# Designing a minibinder for a Fur family peroxide stress regulator

The target is a Fur family transcriptional regulator, the peroxide stress response regulator from Eubacteriales.

Target sequence: MVQTKQRQLILEAVRATNSHPTADELFQMIRRKLPTISLATVYRNLNFLSDIGEIRKLSMPGMPDRFDWRLDPHDHMICDDCGQVVDFALSGDLKQQIAQACGAQVAGYTLVAHGTCAHCMEHKV

Starting binder sequence: QRFPGFDEDDYALFEALPNEFEKQYGARLTEEMLRSYADRLGLSPRERRVVEAFIDYYRRKYRQ

Structure prediction before any mutation:
Amino acid sequence: MVQTKQRQLILEAVRATNSHPTADELFQMIRRKLPTISLATVYRNLNFLSDIGEIRKLSMPGMPDRFDWRLDPHDHMICDDCGQVVDFALSGDLKQQIAQACGAQVAGYTLVAHGTCAHCMEHKV
Amino acid sequence: QRFPGFDEDDYALFEALPNEFEKQYGARLTEEMLRSYADRLGLSPRERRVVEAFIDYYRRKYRQ
């Protein structure tokens, strides 16, 4: 009941942006509408929504978890200049390529690229 | 680890902090960074108690 209303508000906040927000950023967005919400409640509902597949939790090395309403498979590039997270998808079967290269069965992988995003490339100042 | 007076929500927050901070900073994490975090987010006194417990845990884990 109360959790259902809080959960819906959290889901709406994730869906409202393509910025791949952290739990902290979502907390600040949500408390404008529900000032009494606790940070613990935000974490619990983000984890629940991720567990049931309504959102995707993005766990990247050396970075806080981020949340994405897009459920289609894709990878991420992090702009070294502005910190923007850029979505991309490689063609081909990267999992199979990794398996061939290391001579093993590969259950999964994490790919995070670093570089300069298109916006920062255009603004060379 | 058990803390007097912590409920389920307190422990949930405590367990989330390593993901947000230790993952990013490791041994470079400072008490000032955690207190600035609490100030920036406007955490309640109860939530700040959890942050302080995490600072104590972190200090013991990375004791010099």
């Amino acid at each position: 009941m109360v959790q259902t209303k809080q959960r819906q508000l959290i889901l709406e906040a994730v869906r409202a942006t393509n910025s791949h927000p952290t739990a902290d950023e979502l907390f600040q967005m949500i408390r404008r509408k529900l000032p009494t919400i606790s940070l613990a409640t935000v974490y619990r509902n983000l984890n629940f929504l991720s567990d049931i597949g309504e959102i995707r939790k993005l766990s990247m090395p050396g970075m806080p978890d981020r949340f994405d309403w897009r459920l289609d498979p894709h990878d991420h590039m992090i702009c070294d200049d502005c910190g923007q997270v850029v979505d991309f998808a490689l063609s081909g079967d990267l999992k199979q390529q990794i398996a061939q290269a290391c001579g093993a069965q590969v259950a999964g992988y994490t790919l995070v690229a670093h570089g300069t995003c298109a916006h920062c490339m255009e603004h060379k100042v | 680890q058990r803390f007097p007076g912590f409920d389920e929500d307190d422990y949930a927050l405590f367990e989330a902090l390593p993901n947000e901070f230790e993952k990013q900073y490791g041994a470079r994490l400072t008490e000032e960074m955690l207190r600035s975090y609490a100030d920036r987010l406007g955490l309640s006194p109860r939530e700040r108690r959890v942050v302080e417990a995490f600072i104590d845990y972190y200090r013991r884990k990375y004791r010099q």

All structures and effects described here are unverified predictions from a structural model, not measurements.

## Trial 1

Ala16Val + Leu41Lys appeared highly detrimental to predicted binding. In the starting binder, Ala16 in helix 1 lay against target Tyr43, while Leu41 in helix 2 touched target Asp24, Phe27 and Gln28 and made a backbone hydrogen bond to Arg31. The variant could not be placed reliably. A lysine near that arginine may have been repelled, but either mutation could have been responsible. The starting binder remained the working design.

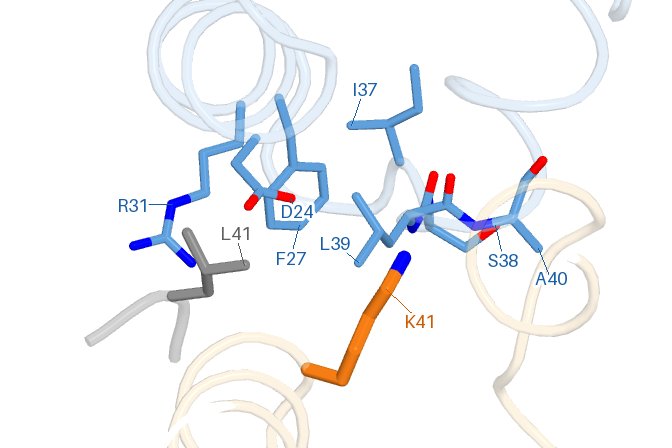
Leu41Lys is overlaid on the earlier pose near target Asp24, Phe27 and Arg31, with the old side chain gray, the new one orange and target residues blue. These views use one predicted model apiece and draw its polar contacts as dashes; the discussion ignores those that don't recur across predictions.

## Trial 2

Lys23Glu + Gln24Asn was a large predicted loss for binding. In helix 1, binder Lys23 had donated hydrogen bonds to the backbone of target Met60 and Met63 and formed a salt bridge with Asp65; binder Gln24 had rested on target Pro64. No dependable pose emerged. Glutamate cannot donate those bonds and would repel Asp65, a plausible cause, though the shorter asparagine may also have mattered.

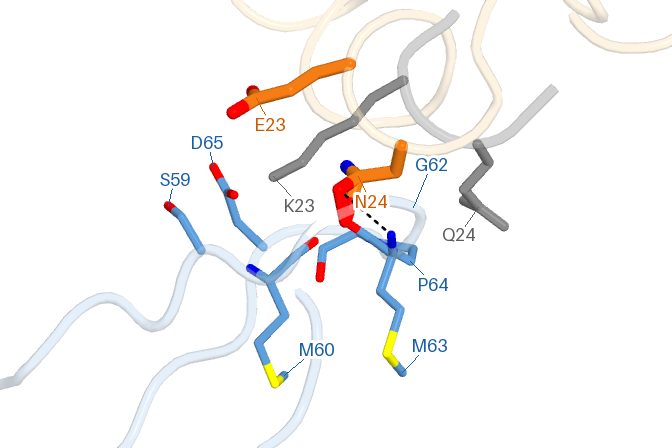
Lys23Glu + Gln24Asn is shown with target Met60, Met63, Pro64 and Asp65.

## Trial 3

Bearing Leu41Phe + Gly42Leu, the binder was predicted to bind much less strongly. Its Gly42, in the loop after helix 2, had only grazed target Arg31. Both mutations added bulk near target Phe27 and Arg31, and losing glycine may have strained the loop, but the modelled complex was too uncertain to confirm either idea.

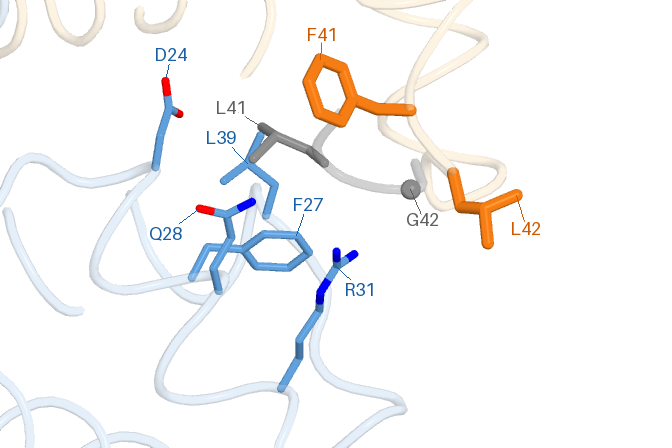
Leu41Phe + Gly42Leu is overlaid on the earlier pose beside target Phe27, Gln28 and Arg31.

## Trial 4

In silico, the Leu13Trp + Gln24Trp variant's predicted affinity fell far below that of the working design. Binder Leu13, in helix 1, had nestled against target Leu39 and Tyr43, and binder Gln24 against target Pro64. Tryptophan may have been too large at either site, although no trustworthy pose was available to show a clash.

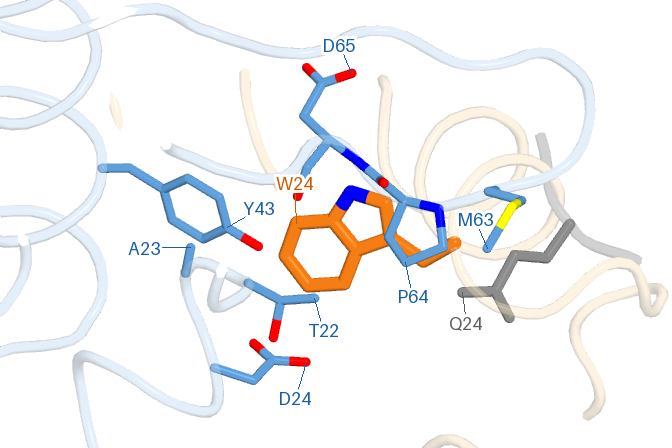
Gln24Trp is overlaid on the earlier pose near target Met63, Pro64 and Asp65.

## Trial 5

Glu15Tyr + Glu20Gln appeared inconsequential for predicted binding. Position 15 of helix 1 made no lasting target contact with either side chain. Binder Glu20 had leaned on target Tyr43 and Pro64, whereas Gln20 hydrogen-bonded to target Asp24 and Tyr43. An amide can donate a hydrogen bond to aspartate, but this exchange of contacts brought no evident advantage, and the pair was not kept.

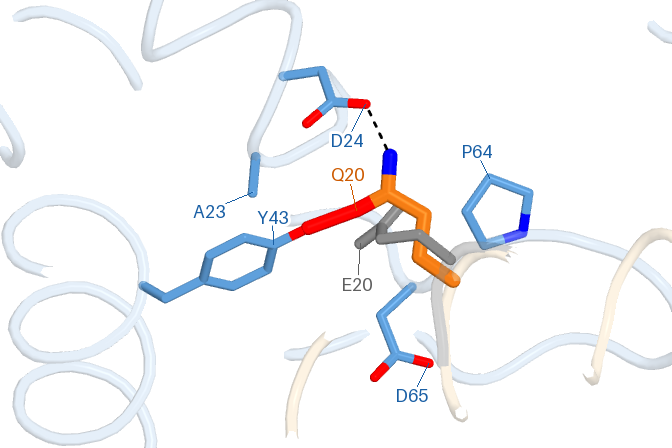
Glu20Gln is shown with target Asp24, Tyr43 and Pro64.

## Trial 6

Lys23Gln + Gln24Arg was a predicted loss for binding, and the binder's position became uncertain. Glutamine at 23 could still donate hydrogen bonds, but lacked the charge that had paired lysine with target Asp65. Arginine next door, replacing the glutamine beside target Pro64, did not rescue the design. The exact placement of the positive charge may therefore have mattered.

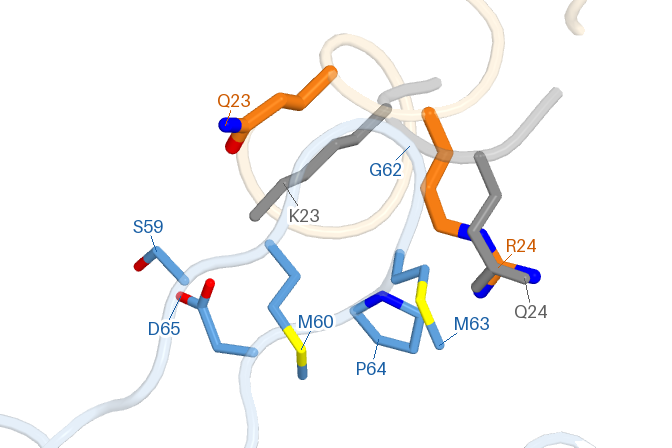
Lys23Gln + Gln24Arg is shown with target Met60, Met63, Pro64 and Asp65.

## Trial 7

With Gln24Ser + Leu41Asn, the binder was expected to bind far more weakly. No convincing complex was obtained. Serine may have been too short to reach target Pro64, and polar asparagine was probably a poor substitute for leucine against the ring of target Phe27. Their separate costs were unknown.

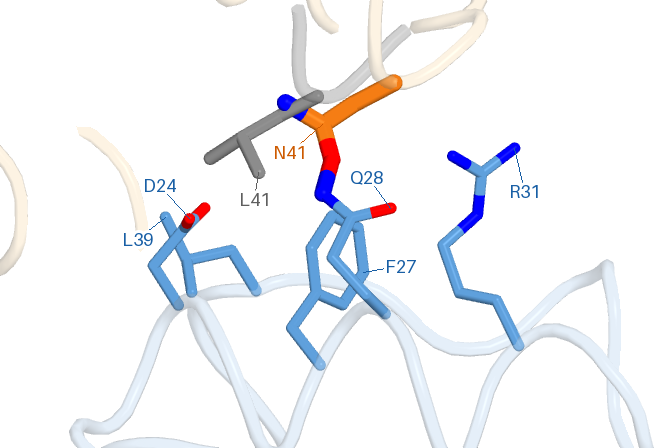
Leu41Asn is shown with target Asp24, Phe27, Gln28 and Arg31.

## Trial 8

The Ala16Lys variant's computed affinity declined sharply relative to the working design, and its pose was unreliable. This single mutation isolated binder position 16, where a methyl group had met target Tyr43. A likely explanation was that lysine brought a charge into a largely nonpolar site, where shedding its water would be costly.

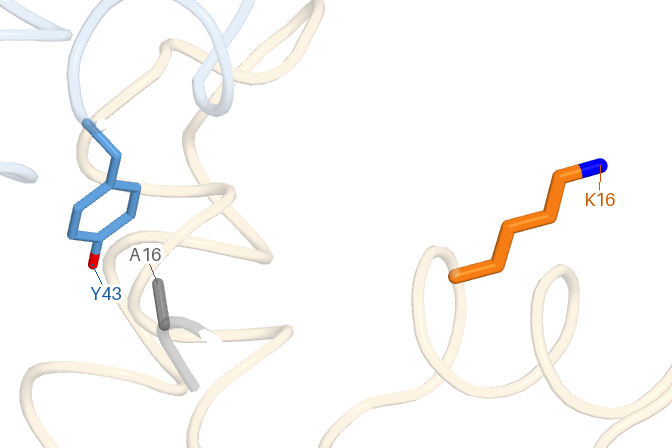
Ala16Lys is overlaid on the earlier pose beside target Tyr43.

## Trial 9

Ala12Gln + Tyr37His appeared detrimental to predicted binding. Binder Ala12, in helix 1, had just brushed target Arg44. Binder Tyr37, in helix 2, had hydrogen-bonded to target Asp24 while lying against it and Leu39. The variant's placement was doubtful. Histidine may have fallen short of the tyrosine hydroxyl's reach, or glutamine may have crowded the arginine.

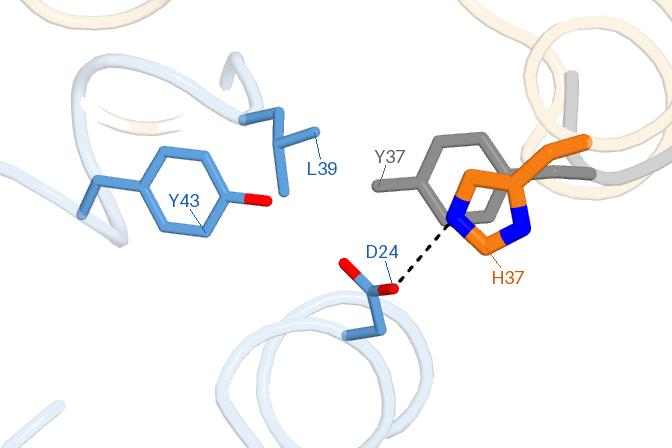
Tyr37His is shown with target Asp24, Leu39 and Tyr43.

## Trial 10

Asp9Glu was a loss for modelled binding. In helix 1, binder Asp9 had sat against target Ala40 and formed a salt bridge with Arg44. Glutamate preserved the charge, yet the complex could no longer be modelled with confidence. The extra methylene presumably spoiled the fit, a reminder that a conservative mutation can still have a cost.

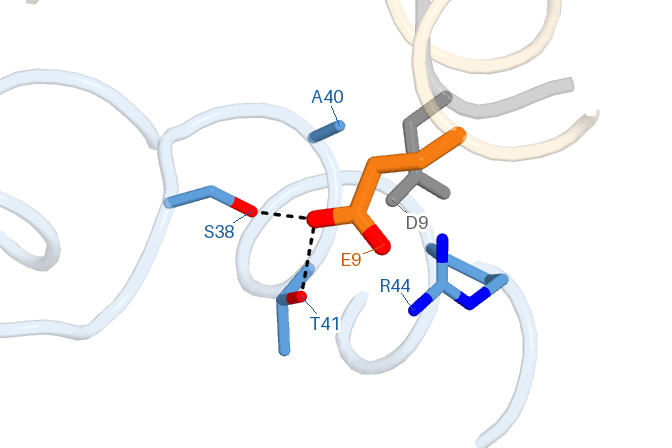
Asp9Glu is shown with target Ala40, Thr41 and Arg44.

## Trial 11

Carrying Leu41Asp + Glu47Asn, the binder was predicted to bind much less strongly, with no well-defined pose. Binder Glu47, in helix 3, had hydrogen-bonded to the backbone of target Leu39, which the shorter asparagine might not reach. Aspartate at 41 would have replaced a greasy contact with target Phe27 by a negative charge near target Asp24. Either could have explained the decline.

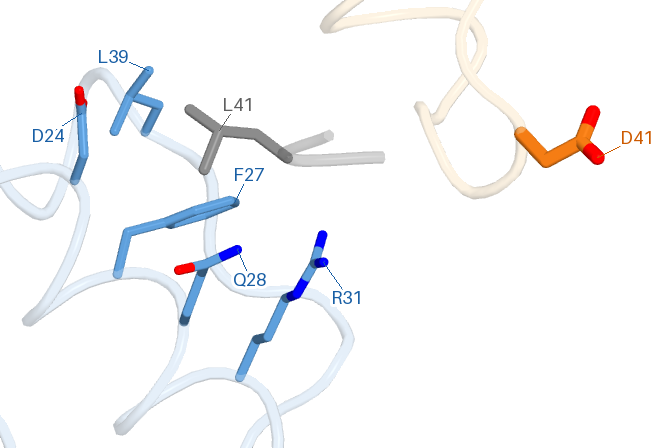
Leu41Asp is overlaid on the earlier pose beside target Asp24, Phe27 and Arg31.

## Trial 12

In silico, the Ala16Phe variant's predicted affinity improved greatly over the working design. Where alanine had reached only target Tyr43, phenylalanine also touched target Ala23, Asp24 and Leu39. Its broad, uncharged ring apparently filled space that alanine had left empty, without the charge that lysine had brought.

The surroundings adjusted. Binder Asn19 settled against target Asp65 and hydrogen-bonded to its backbone, and binder Glu20 met target Asp24. Binder Leu13 and Glu20 lost contact with target Tyr43, as did binder Leu41 with target Gln28. This variant became the working design.

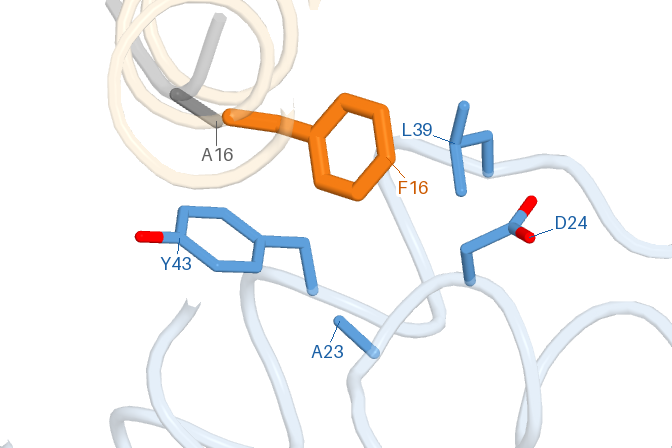
Ala16Phe is shown with target Ala23, Asp24, Leu39 and Tyr43.

## Trial 13

Asn19Lys + Tyr37Gly appeared severely detrimental to predicted binding, and the model found no secure placement. The mutations removed the asparagine that had bonded to the backbone of target Asp65 and the tyrosine that had bonded to target Asp24. Glycine could also have loosened helix 2. Any attraction between the new lysine and Asp65 was evidently insufficient.

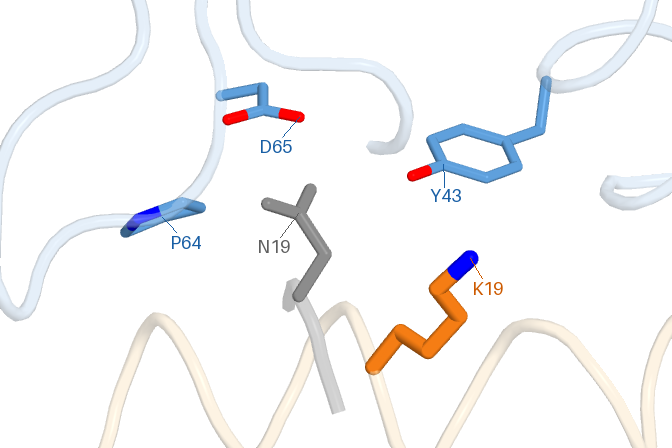
Asn19Lys is shown with target Tyr43, Pro64 and Asp65.

## Trial 14

Pro18Glu + Leu41Val was a predicted gain for binding. Position 18, in helix 1, had no persistent target contact before or after. Val41 gave up leucine's packing against target Arg31 but kept the backbone hydrogen bond to it and the contact with target Phe27. Elsewhere, binder Lys23 regained its bond to the target Met60 backbone, Gln24 its contact with target Pro64, and Tyr37 its contact with target Leu39.

Removing proline may have steadied the helix, or the smaller valine may have let the binder seat better; neither was tested alone. Both joined Phe16 in the working design.

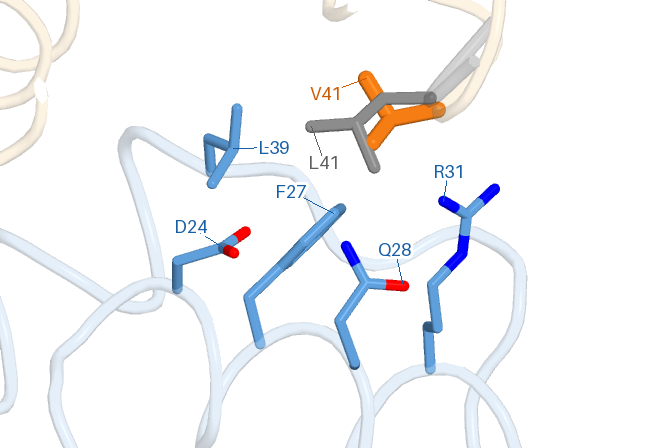
Leu41Val is shown with target Asp24, Phe27 and Arg31.

## Trial 15

Bearing Phe16Ile + Tyr37Val, the binder was expected to bind far less strongly. Both aromatic side chains had lain against target Asp24 and Leu39, and without them the pose was indeterminate. The shorter, branched replacements probably could not cover that surface, and valine could not supply tyrosine's hydrogen bond to Asp24.

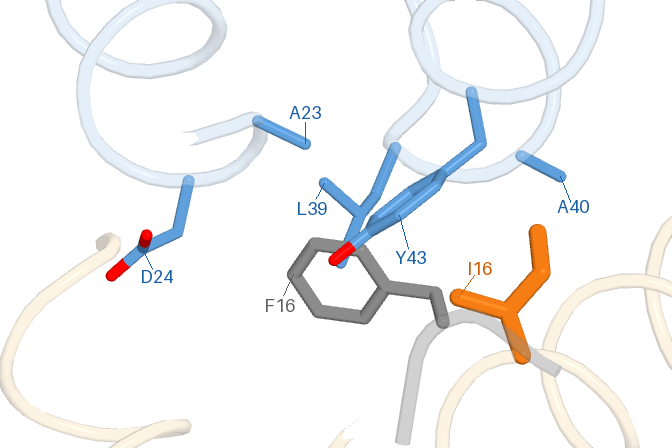
Phe16Ile is shown with target Ala23, Asp24, Leu39 and Tyr43.

## Trial 16

The Glu20Tyr variant's computed affinity was on par with the working design. Binder Glu20 had hydrogen-bonded to the backbone of target Ala23, but sat near the like charge of target Asp24. Tyrosine instead lay against target Thr22, Asp24 and Pro64, and binder Asn19 gained a hydrogen bond to target Asp65. These gains and the relief of repulsion may have offset the lost bond. Glu20 was retained.

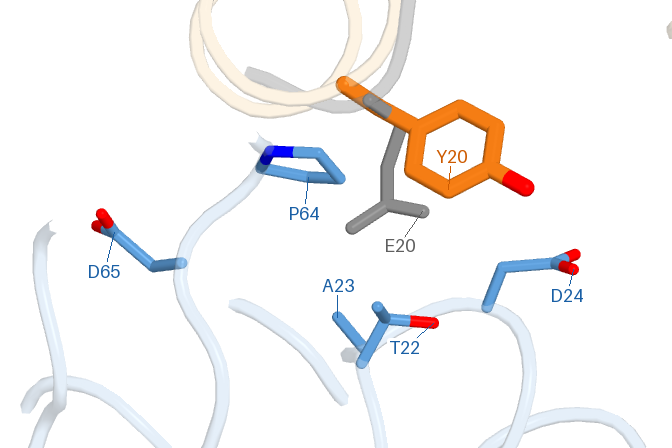
Glu20Tyr is shown with target Thr22, Ala23, Asp24 and Pro64.

## Trial 17

Glu15Arg + Gln24Met appeared to leave predicted binding about unchanged. Binder position 15 only skimmed target Tyr43 with either charge. Methionine, similar in length to glutamine, preserved the contact with target Pro64, suggesting that the amide was dispensable. A salt bridge between binder Glu8 and target Arg44 disappeared without an obvious net penalty. Neither mutation was carried forward.

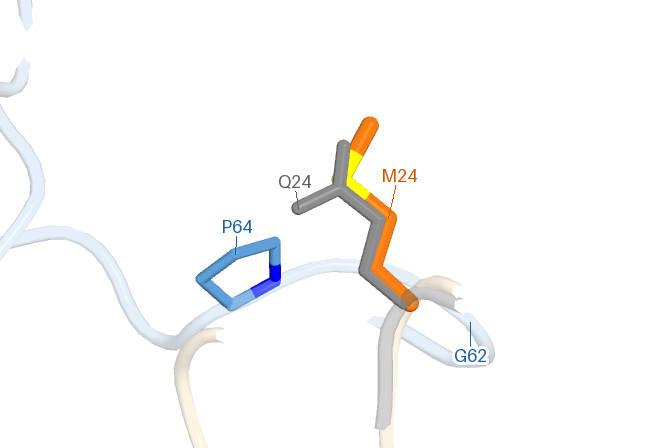
Gln24Met is shown with target Gly62 and Pro64.

## Trial 18

Phe16Ala + Glu20Gln was a major predicted loss for binding. Binder Ala16 still touched target Leu39 and Tyr43 but no longer Ala23 or Asp24. Binder Gln20 rested on target Asp24 and Pro64, without the bond to the Ala23 backbone. Binder Glu15 and Asn19 gained contacts with target Tyr43, and Asn19 a hydrogen bond to target Asp65, while the binder's Glu8 lost its salt bridge to target Arg44 and Asp9 its contact with target Ala40. Given trials 5 and 12, removing the ring was the likelier cause.

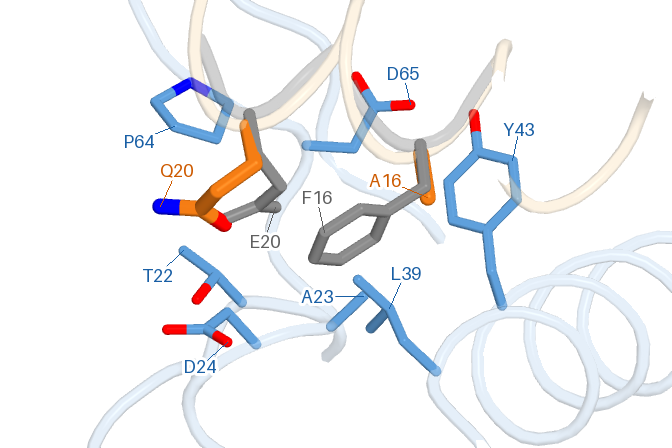
Phe16Ala + Glu20Gln is shown with target Ala23, Asp24, Leu39, Tyr43 and Pro64.

## Trial 19

With Asp9Trp + Phe16Val, the binder was predicted to bind much more weakly. Its Trp9 spread over target Ala40, Thr41 and Arg44 but could not form aspartate's salt bridge. Its Val16, like alanine, reached only target Leu39 and Tyr43. Binder Glu20 no longer sat close to target Asp24, but that relief apparently could not make up for losing both the charge pair and the phenyl ring.

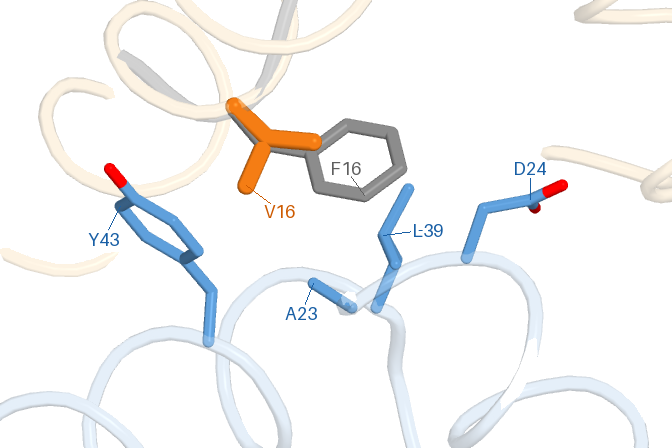
Phe16Val is shown with target Ala23, Asp24, Leu39 and Tyr43.

## The resulting design

The best design came from trial 14 and carried Ala16Phe + Pro18Glu + Leu41Val. Its interface was modelled with confidence, and its predicted binding was far better than that of the starting binder.

Final binder sequence: QRFPGFDEDDYALFEFLENEFEKQYGARLTEEMLRSYADRVGLSPRERRVVEAFIDYYRRKYRQ

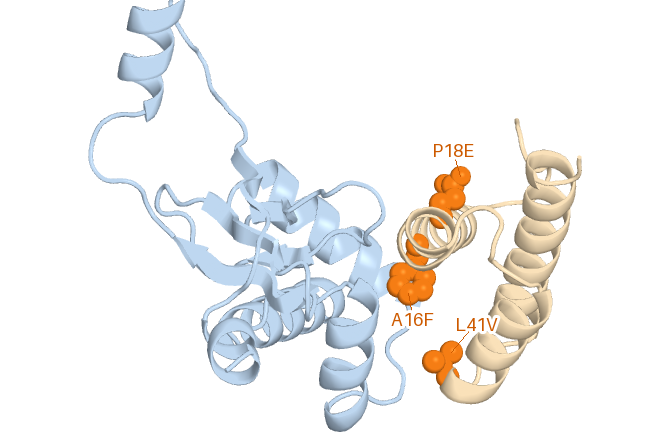
The whole final complex is shown with the target pale blue, the binder pale orange and the side chains that differ from the start as orange spheres.

## What this target wants from a binder

Above all, the predictions favored phenylalanine at binder position 16, spanning target Ala23, Asp24, Leu39 and Tyr43. Alanine and lysine did much worse, as did pairs containing valine or isoleucine there. Binder Leu13 and Tyr37 added contact with target Leu39, and the tyrosine hydrogen-bonded to target Asp24.

On either side, the predictions favored well-placed polar groups. Binder Asp9 paired with target Arg44, where even glutamate was worse, and was flanked by Glu8 and a small Ala12. Binder Asn19 and Lys23 held the target loop from Met60 to Asp65 through backbone hydrogen bonds and the lysine's salt bridge. Glutamine or methionine at binder position 24 suited target Pro64, and a modest aliphatic side chain at 41 suited target Phe27. Binder positions 15 and 20 tolerated the changes seen in the neutral trials, and glutamate in place of Pro18 accompanied a predicted gain.

The changes to avoid, judged mostly from paired mutations, were removing the positive charge at 23, shrinking Tyr37, placing tryptophan at 9, 13 or 24, and putting a charged, polar or bulky aromatic side chain at 41.